# Mutating a minibinder against a DUF5105 protein

The target, a DUF5105 domain-containing protein from Schaalia cardiffensis: MSSQSAQAETSAPSGSGANQQLVKELKEFGISPSSEQVATLLRADTELAQLENLGLDLQLLAKTFVDKISYEVSDAQVQGDTALVTIRVSIPDFNEEASRGLEEAFTQKVAESGIDPMAPDEATLIKLFSDTVNEYLASSSFPMKSDDFTVEYVRKNGTWEMKDPTDFDRALAEFMGSPQI

The starting binder, 66 residues long: MSLVERLFELLGDIFRFELEFNFERQKLKMRKPGISKEELEREEEELLERAARRVRRRRARRLRRR

The two are predicted to dock like this:
């Protein structure tokens, strides 16, 4: 049972139940991705799965990736059986800047490690790479991109549904494919 | 191509697929905010299977393009 009025006295139906229902439902469970699912996809690539045996920490990578993804309800305007909800999406942006940052961070770690760059030990390099990627991805220096998406909902028979999922699908596709517009 | 360059390229490709999977999952929840946990988990299992097959097909294409 959800109650916004846990701090208020005794009033169970004190506001719009439909507004509370929609926002509560959008904020619960389905918004955060699962690190287990992310790790499963990493392991679907046989080269990454084999590198895991050599020291690449795919489970930590998956967790670090998931921790950098957010979907937040930033506004909700409910009128009867319709609503406009704004959702802020923030994701790590694997662009040219990210590639350069990873390469720089890894080069520095190799230089600090004492590994001979002319004859590097593969297992040691893989472990250093694993550490580098996880540290850099987790850091505030890793490029992020964010945008707000305003979505319309309608309530039918007591349940909220997105009015035009095609518009939302298109907006997300543009967000993923367009780091600058 | 060096091992390091290949690793960077591979991770970038995979994380882009991870974002696609996360968006497909997010769409399920956002389309029907009241979707039950059980129904969401069933749909997610199908999405994950499809995403994993796509990862394997892209890997196979990379090997053929060498």
């Amino acid at each position: 049972m959800s109650s916004q009025s846990a701090q208020a006295e005794t009033s169970a139906p004190s506001g719009s139940g439909a507004n509370q229902q929609l926002v509560k439902e959008l904020k619960e469970f389905g918004i955060s991705p699962s690190s287990e699912q992310v790790a499963t996809l990493l392991r679907a690539d046989t080269e990454l799965a084999q590198l895991e045996n050599l020291g690449l920490d795919l489970q930590l990578l998956a967790k670090t990736f998931v921790d950098k993804i957010s979907y937040e309800v930033s506004d909700a305007q409910v009128q009867g059986d319709t609503a406009l909800v704004t959702i802020r999406v923030s994701i790590p942006d694997f662009n040219e800047e990210a590639s350069r940052g990873l390469e720089e961070a890894f080069t520095q770690k190799v230089a600090e490690s004492g590994i001979d760059p002319m004859a590097p030990d593969e297992a040691t390099l893989i472990k250093l790479f694993s550490d580098t990627v996880n540290e850099y991805l987790a850091s505030s220096s890793f490029p992020m991109k964010s945008d707000d998406f305003t979505v319309e909902y309608v309530r039918k028979n007591g349940t909220w549904e997105m009015k035009d999922p095609t518009d939302f699908d298109r907006a997300l596709a543009e967000f993923m494919g367009s780091p600058q517009i | 191509m060096s091992l390091v360059e290949r690793l960077f390229e591979l991770l970038g490709d995979i994380f882009r697929f991870e974002l696609e999977f996360n968006f497909e999952r997010q769409k399920l929840k956002m389309r029907k905010p009241g979707i039950s946990k059980e129904e969401l988990e069933r749909e997610e299992e199908e999405l994950l299977e499809r995403a994993a097959r796509r990862v394997r097909r892209r890997r196979a294409r990379r090997l053929r393009r060498r």

The site is a broad, mostly helical surface, with hydrophobic residues such as target F65, F129 and F168 and acidic ones such as D45, E47 and D169. The binder meets it with two helices and their connecting loop. All structures and outcomes here are computed, not measured. Each round mutates the current lead, the best binder so far.

## Round 1

Binder M30 rests against target I87, M162 and F168, R31 forms a salt bridge with target D169, and I35 grazes target F29. How does M30F/R31S/I35L alter the interaction?

The predicted interaction is greatly diminished, and the binder cannot be placed reliably. Crowding at position 30 or loss of the charge pair could be responsible.

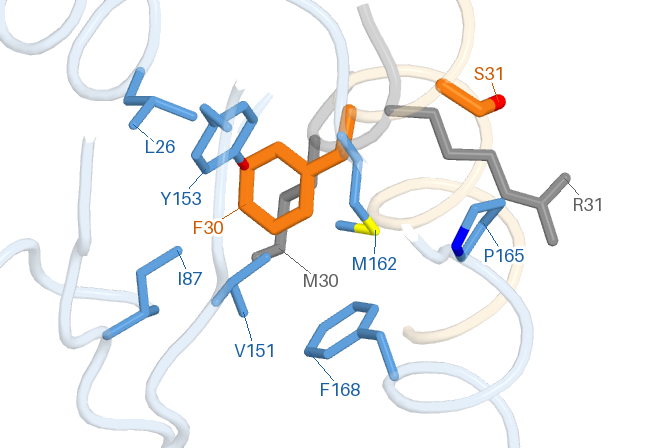
M30F and R31S overlaid near target I87, M162 and F168, with old side chains gray, new ones orange and target residues blue. Here and below, any dashes link polar atoms that lie close in one sampled model; a bond that most other predictions lack is treated as absent in the text.

## Round 2

Binder L7 touches target L51 and F129, while P33 nestles among target L22, L26, Y153 and W160. Would L7K/P33M raise or lower binding?

Lower it sharply, the prediction says, with no dependable binding mode. Lysine puts a charge on a nonpolar patch, and losing proline may loosen the loop.

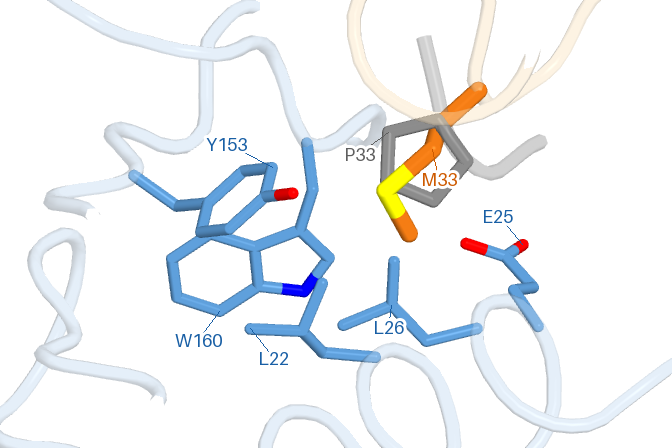
P33M overlaid near target L22, L26, Y153 and W160.

## Round 3

Binder L11 meets target L48, L61 and F129, while M30 and P33 share target Y153. Is L11M/M30V/P33H going to bind worse?

Yes, it is predicted to bind far worse, and its placement is uncertain. Three nonpolar contacts change shape together, so no single mutation can be blamed.

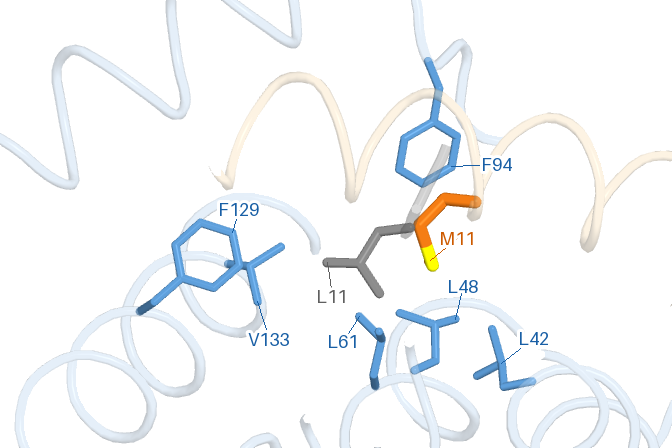
L11M beside target L48, L61 and F129.

## Round 4

Binder L19 lies against target F65 and I91, K32 skims target W160 and E161, and K37 leans on target F29. What does L19F/K32Y/K37V do to the interaction?

It weakens greatly in the prediction, leaving no trustworthy contacts to inspect. The added rings may not fit, or valine may be too short to reach target F29.

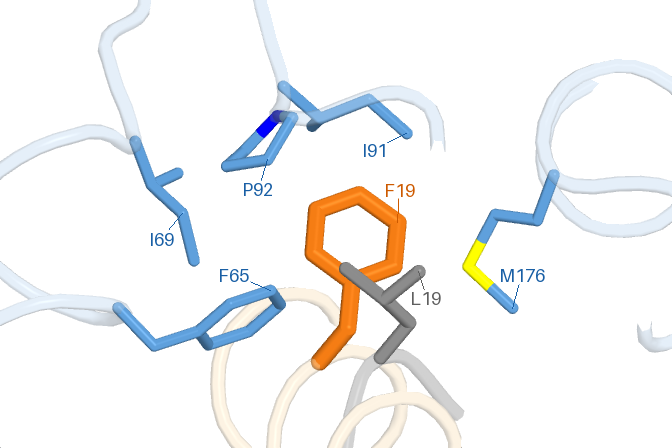
L19F beside target F65, I91 and M176.

## Round 5

Binder I14 sits among target L42, D45 and L48, and K29 hydrogen-bonds to the backbone of target E25. Should I14K/K29N raise or lower binding?

Predicted binding falls steeply, and no convincing complex emerges. Although target D45 is close, burying lysine between leucines probably costs more than a charge pair returns. The shorter N29 may also miss its bond.

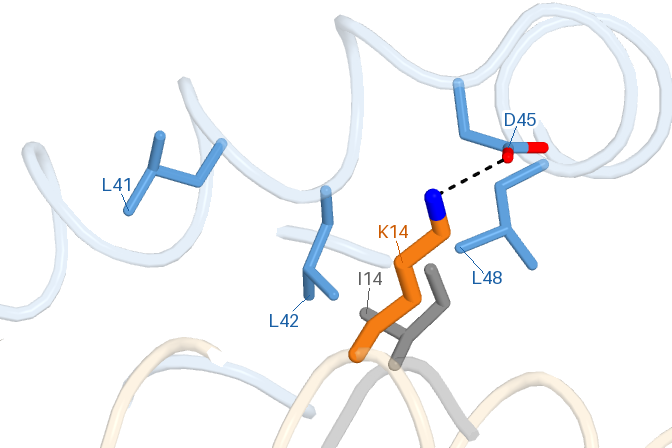
I14K beside target L42, D45 and L48.

## Round 6

Binder V4 contacts target F106, and N22 contacts target P33. Will V4G/N22I bind worse?

No, it is predicted to bind better and becomes the current lead. G4 only brushes the target, while I22 keeps target P33 and adds F65. Binder L3 also picks up target L125. A nonpolar residue at 22 plausibly suits these neighbours, though neither mutation is tested alone.

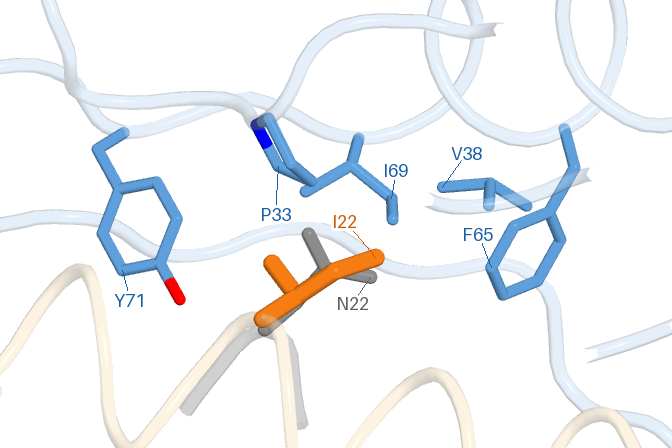
N22I beside target P33, F65 and I69.

## Round 7

Binder I22, in the first helix, now touches target P33 and F65. How does I22Y change the interaction?

The modelled interaction is enhanced, and tyrosine is carried forward. It retains target P33 and trades F65 for I69, while binder L19 gains target M176. The broad ring probably fills this space more fully than isoleucine or asparagine.

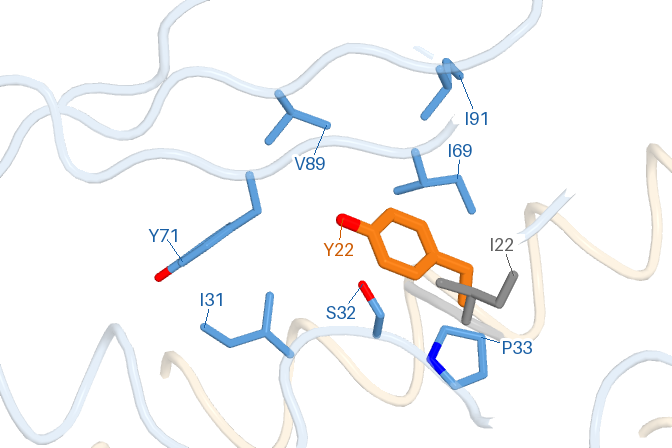
I22Y beside target P33, I69 and Y71.

## Round 8

Binder F15 lies among target L42, L61, F65 and F94, E20 grazes target M176, and binder L48 meets target Q37, T40 and L41. Would F15L/E20V/L48F raise or lower binding?

It is expected to lower it greatly. L15 loses target L61, while V20 and F48 keep the same neighbours. Leucine may underfill the hydrophobic cluster, but such modest contact changes do not fully explain the drop.

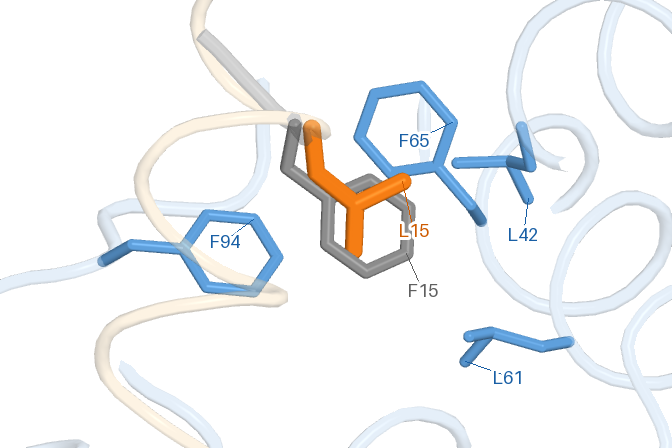
F15L beside target L42, L61, F65 and F94.

## Round 9

Binder K27 runs along target F168 and L172 and forms a salt bridge with D169. Is K27W going to bind worse?

Yes, far worse by prediction. Tryptophan keeps target F168 and L172 and reaches V89, but the salt bridge disappears. This lone mutation suggests that extra nonpolar bulk cannot replace a slender chain with a positive tip.

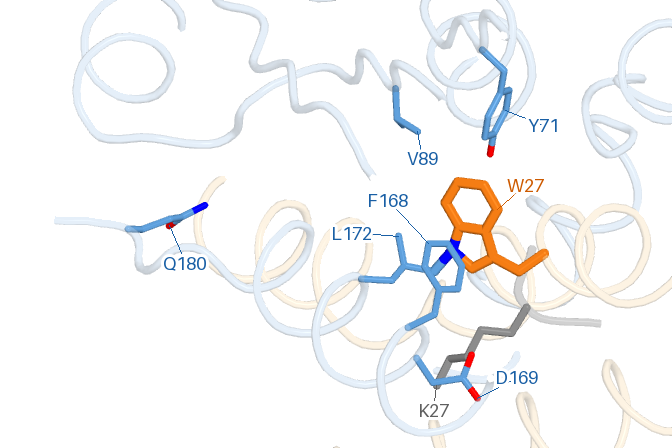
K27W beside target V89, F168, D169 and L172.

## Round 10

Binder L19 touches target F65, I91 and M176, while K37 and L40, in the binder's second helix, rest on target F29. How does L19E/K37R/L40F affect the interaction?

The computed interaction is enhanced, making this the current lead. E19 gives up target F65, keeps I91 and M176, and forms a salt bridge with target K145. R37 stays on target F29, and F40 covers both F29 and G30. The charge pair and the ring may each help, but their contributions are not separated.

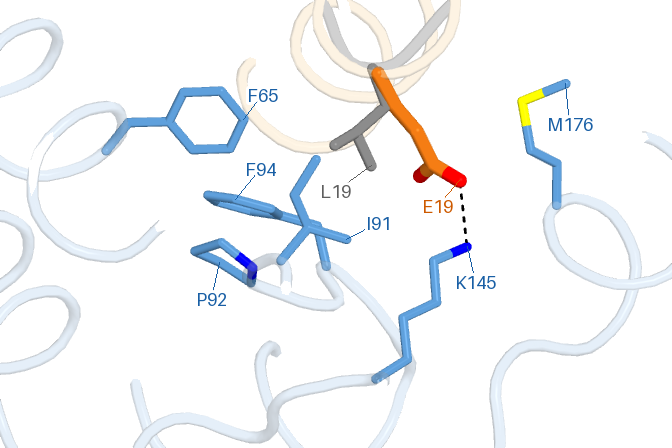
L19E beside target I91, K145 and M176.

## Round 11

Binder E19 pairs with target K145, and Y22 lies against target P33, I69 and I91. Would E19M/Y22N raise or lower binding?

Lower it, according to the prediction. M19 regains target F65 but forfeits the salt bridge. N22 keeps target I69 and hydrogen-bonds to Y71, yet loses P33 and I91. The new contacts apparently do not repay the loss of both charge and ring.

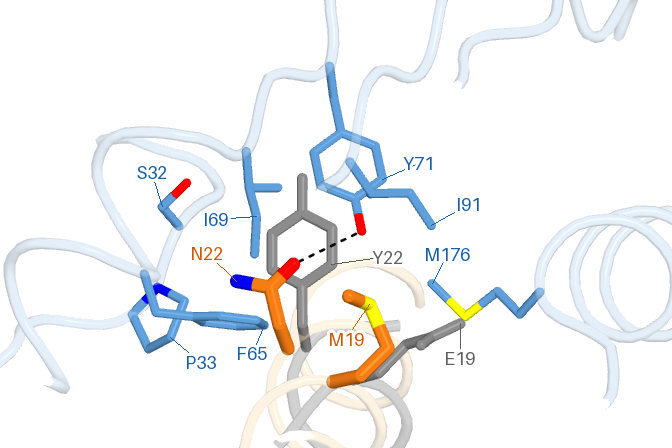
Y22N and E19M beside target P33, F65, I69 and Y71.

## Round 12

Binder Q26 hydrogen-bonds to the backbone of target G30 and I31. Will Q26I bind worse?

No, it is predicted to bind about equally, and the current lead keeps glutamine. Isoleucine settles against target I31, V89 and F168, so nonpolar contact may offset the lost hydrogen bonds.

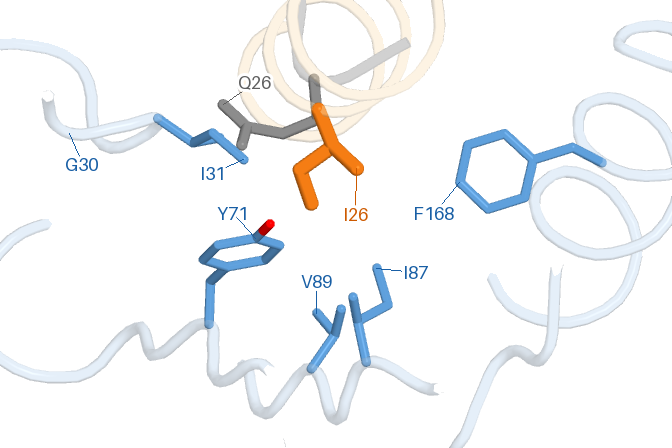
Q26I beside target G30, I31, V89 and F168.

## Round 13

Binder L11 still meets target L48, L61 and F129. How does L11I alter the interaction?

It leaves the predicted interaction essentially unaltered, and leucine stays. Of those neighbours, isoleucine holds only target F129. Its similar size and hydrophobicity may be enough here.

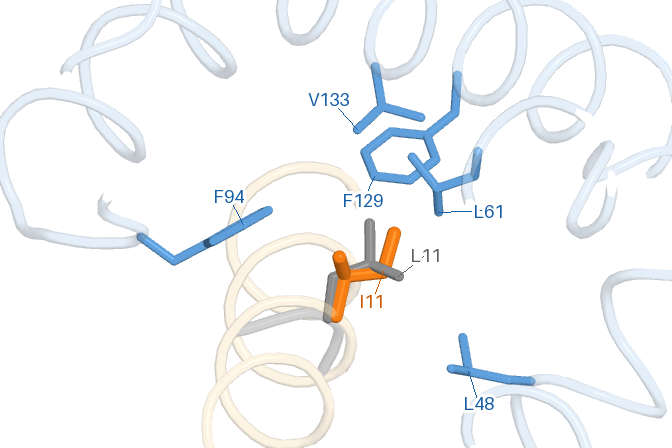
L11I beside target L48, L61 and F129.

## Round 14

Binder F15 occupies the cluster around target L42 and L61, K27 contacts target F168, D169 and L172, and binder L48 touches target Q37, T40 and L41. Should F15L/K27R/L48F raise or lower binding?

Computed binding drops a long way, and the binder shifts. L15 leaves target L42 and L61 for I69, I91 and M176. R27 keeps the salt bridge without lysine's nonpolar contacts, and F48 loses target T40. Round 8 also pairs F15L with L48F, which makes both suspect without isolating either.

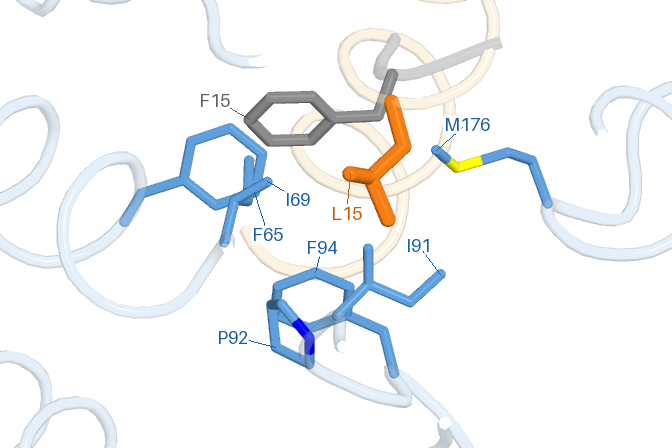
F15L in an overlay near target F65, I69, I91 and F94.

## Round 15

Binder F15 sits in that same cluster, F40 covers target F29 and G30, and R56 touches target A44. Is F15G/F40Y/R56V going to bind worse?

Yes, it is modelled as binding worse, in a different arrangement. G15 just grazes target A173, M176 and G177, Y40 has no consistent partner, and V56 meets target A44 and D45. Glycine removes a large anchor and may destabilize the helix, although the contacts do not explain why the loss is milder than in the F15L variants.

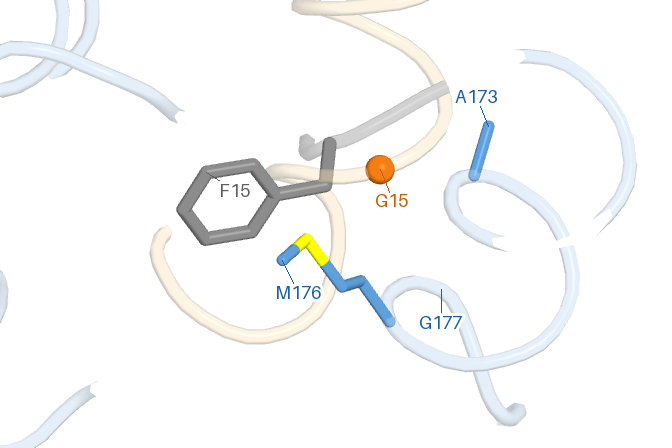
F15G in an overlay near target A173, M176 and G177.

## Which design comes out ahead?

The round 10 design, carrying V4G/L19E/N22Y/K37R/L40F, has a confidently modelled interface and is predicted to bind far better than the start.

Its sequence: MSLGERLFELLGDIFRFEEEFYFERQKLKMRKPGISREEFEREEEELLERAARRVRRRRARRLRRR

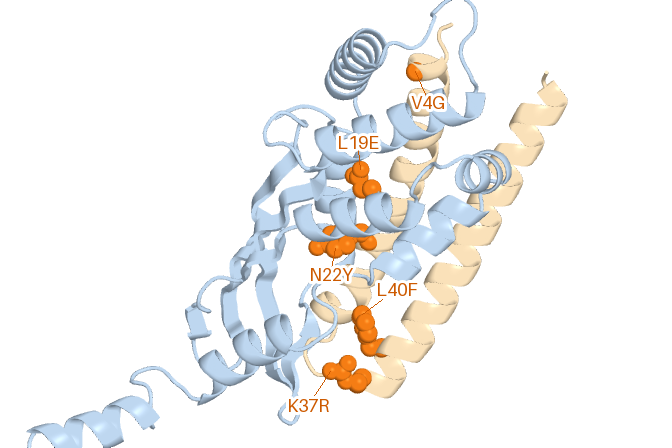
The final complex, with the target pale blue, the binder pale orange and side chains that differ from the start as orange spheres.

## What does this target want from a binder?

The predictions favor a first helix with a hydrophobic face, where binder L7, L11, I14 and F15 cover the target's leucines and phenylalanines. They also favor tyrosine at binder position 22, against target P33 and I69, and lysine at 27, combining nonpolar contact with a salt bridge to target D169.

On the weaker evidence of grouped mutations, they favor binder E19 near target K145, binder F40 on target F29, and keeping binder M30, R31 and P33 around the loop. Binder positions 11 and 26 each tolerate isoleucine.

The clearest thing to avoid is tryptophan at binder position 27. Predicted binding also suffers in variants that put lysine at 7 or 14, shrink F15, or replace M30 or P33.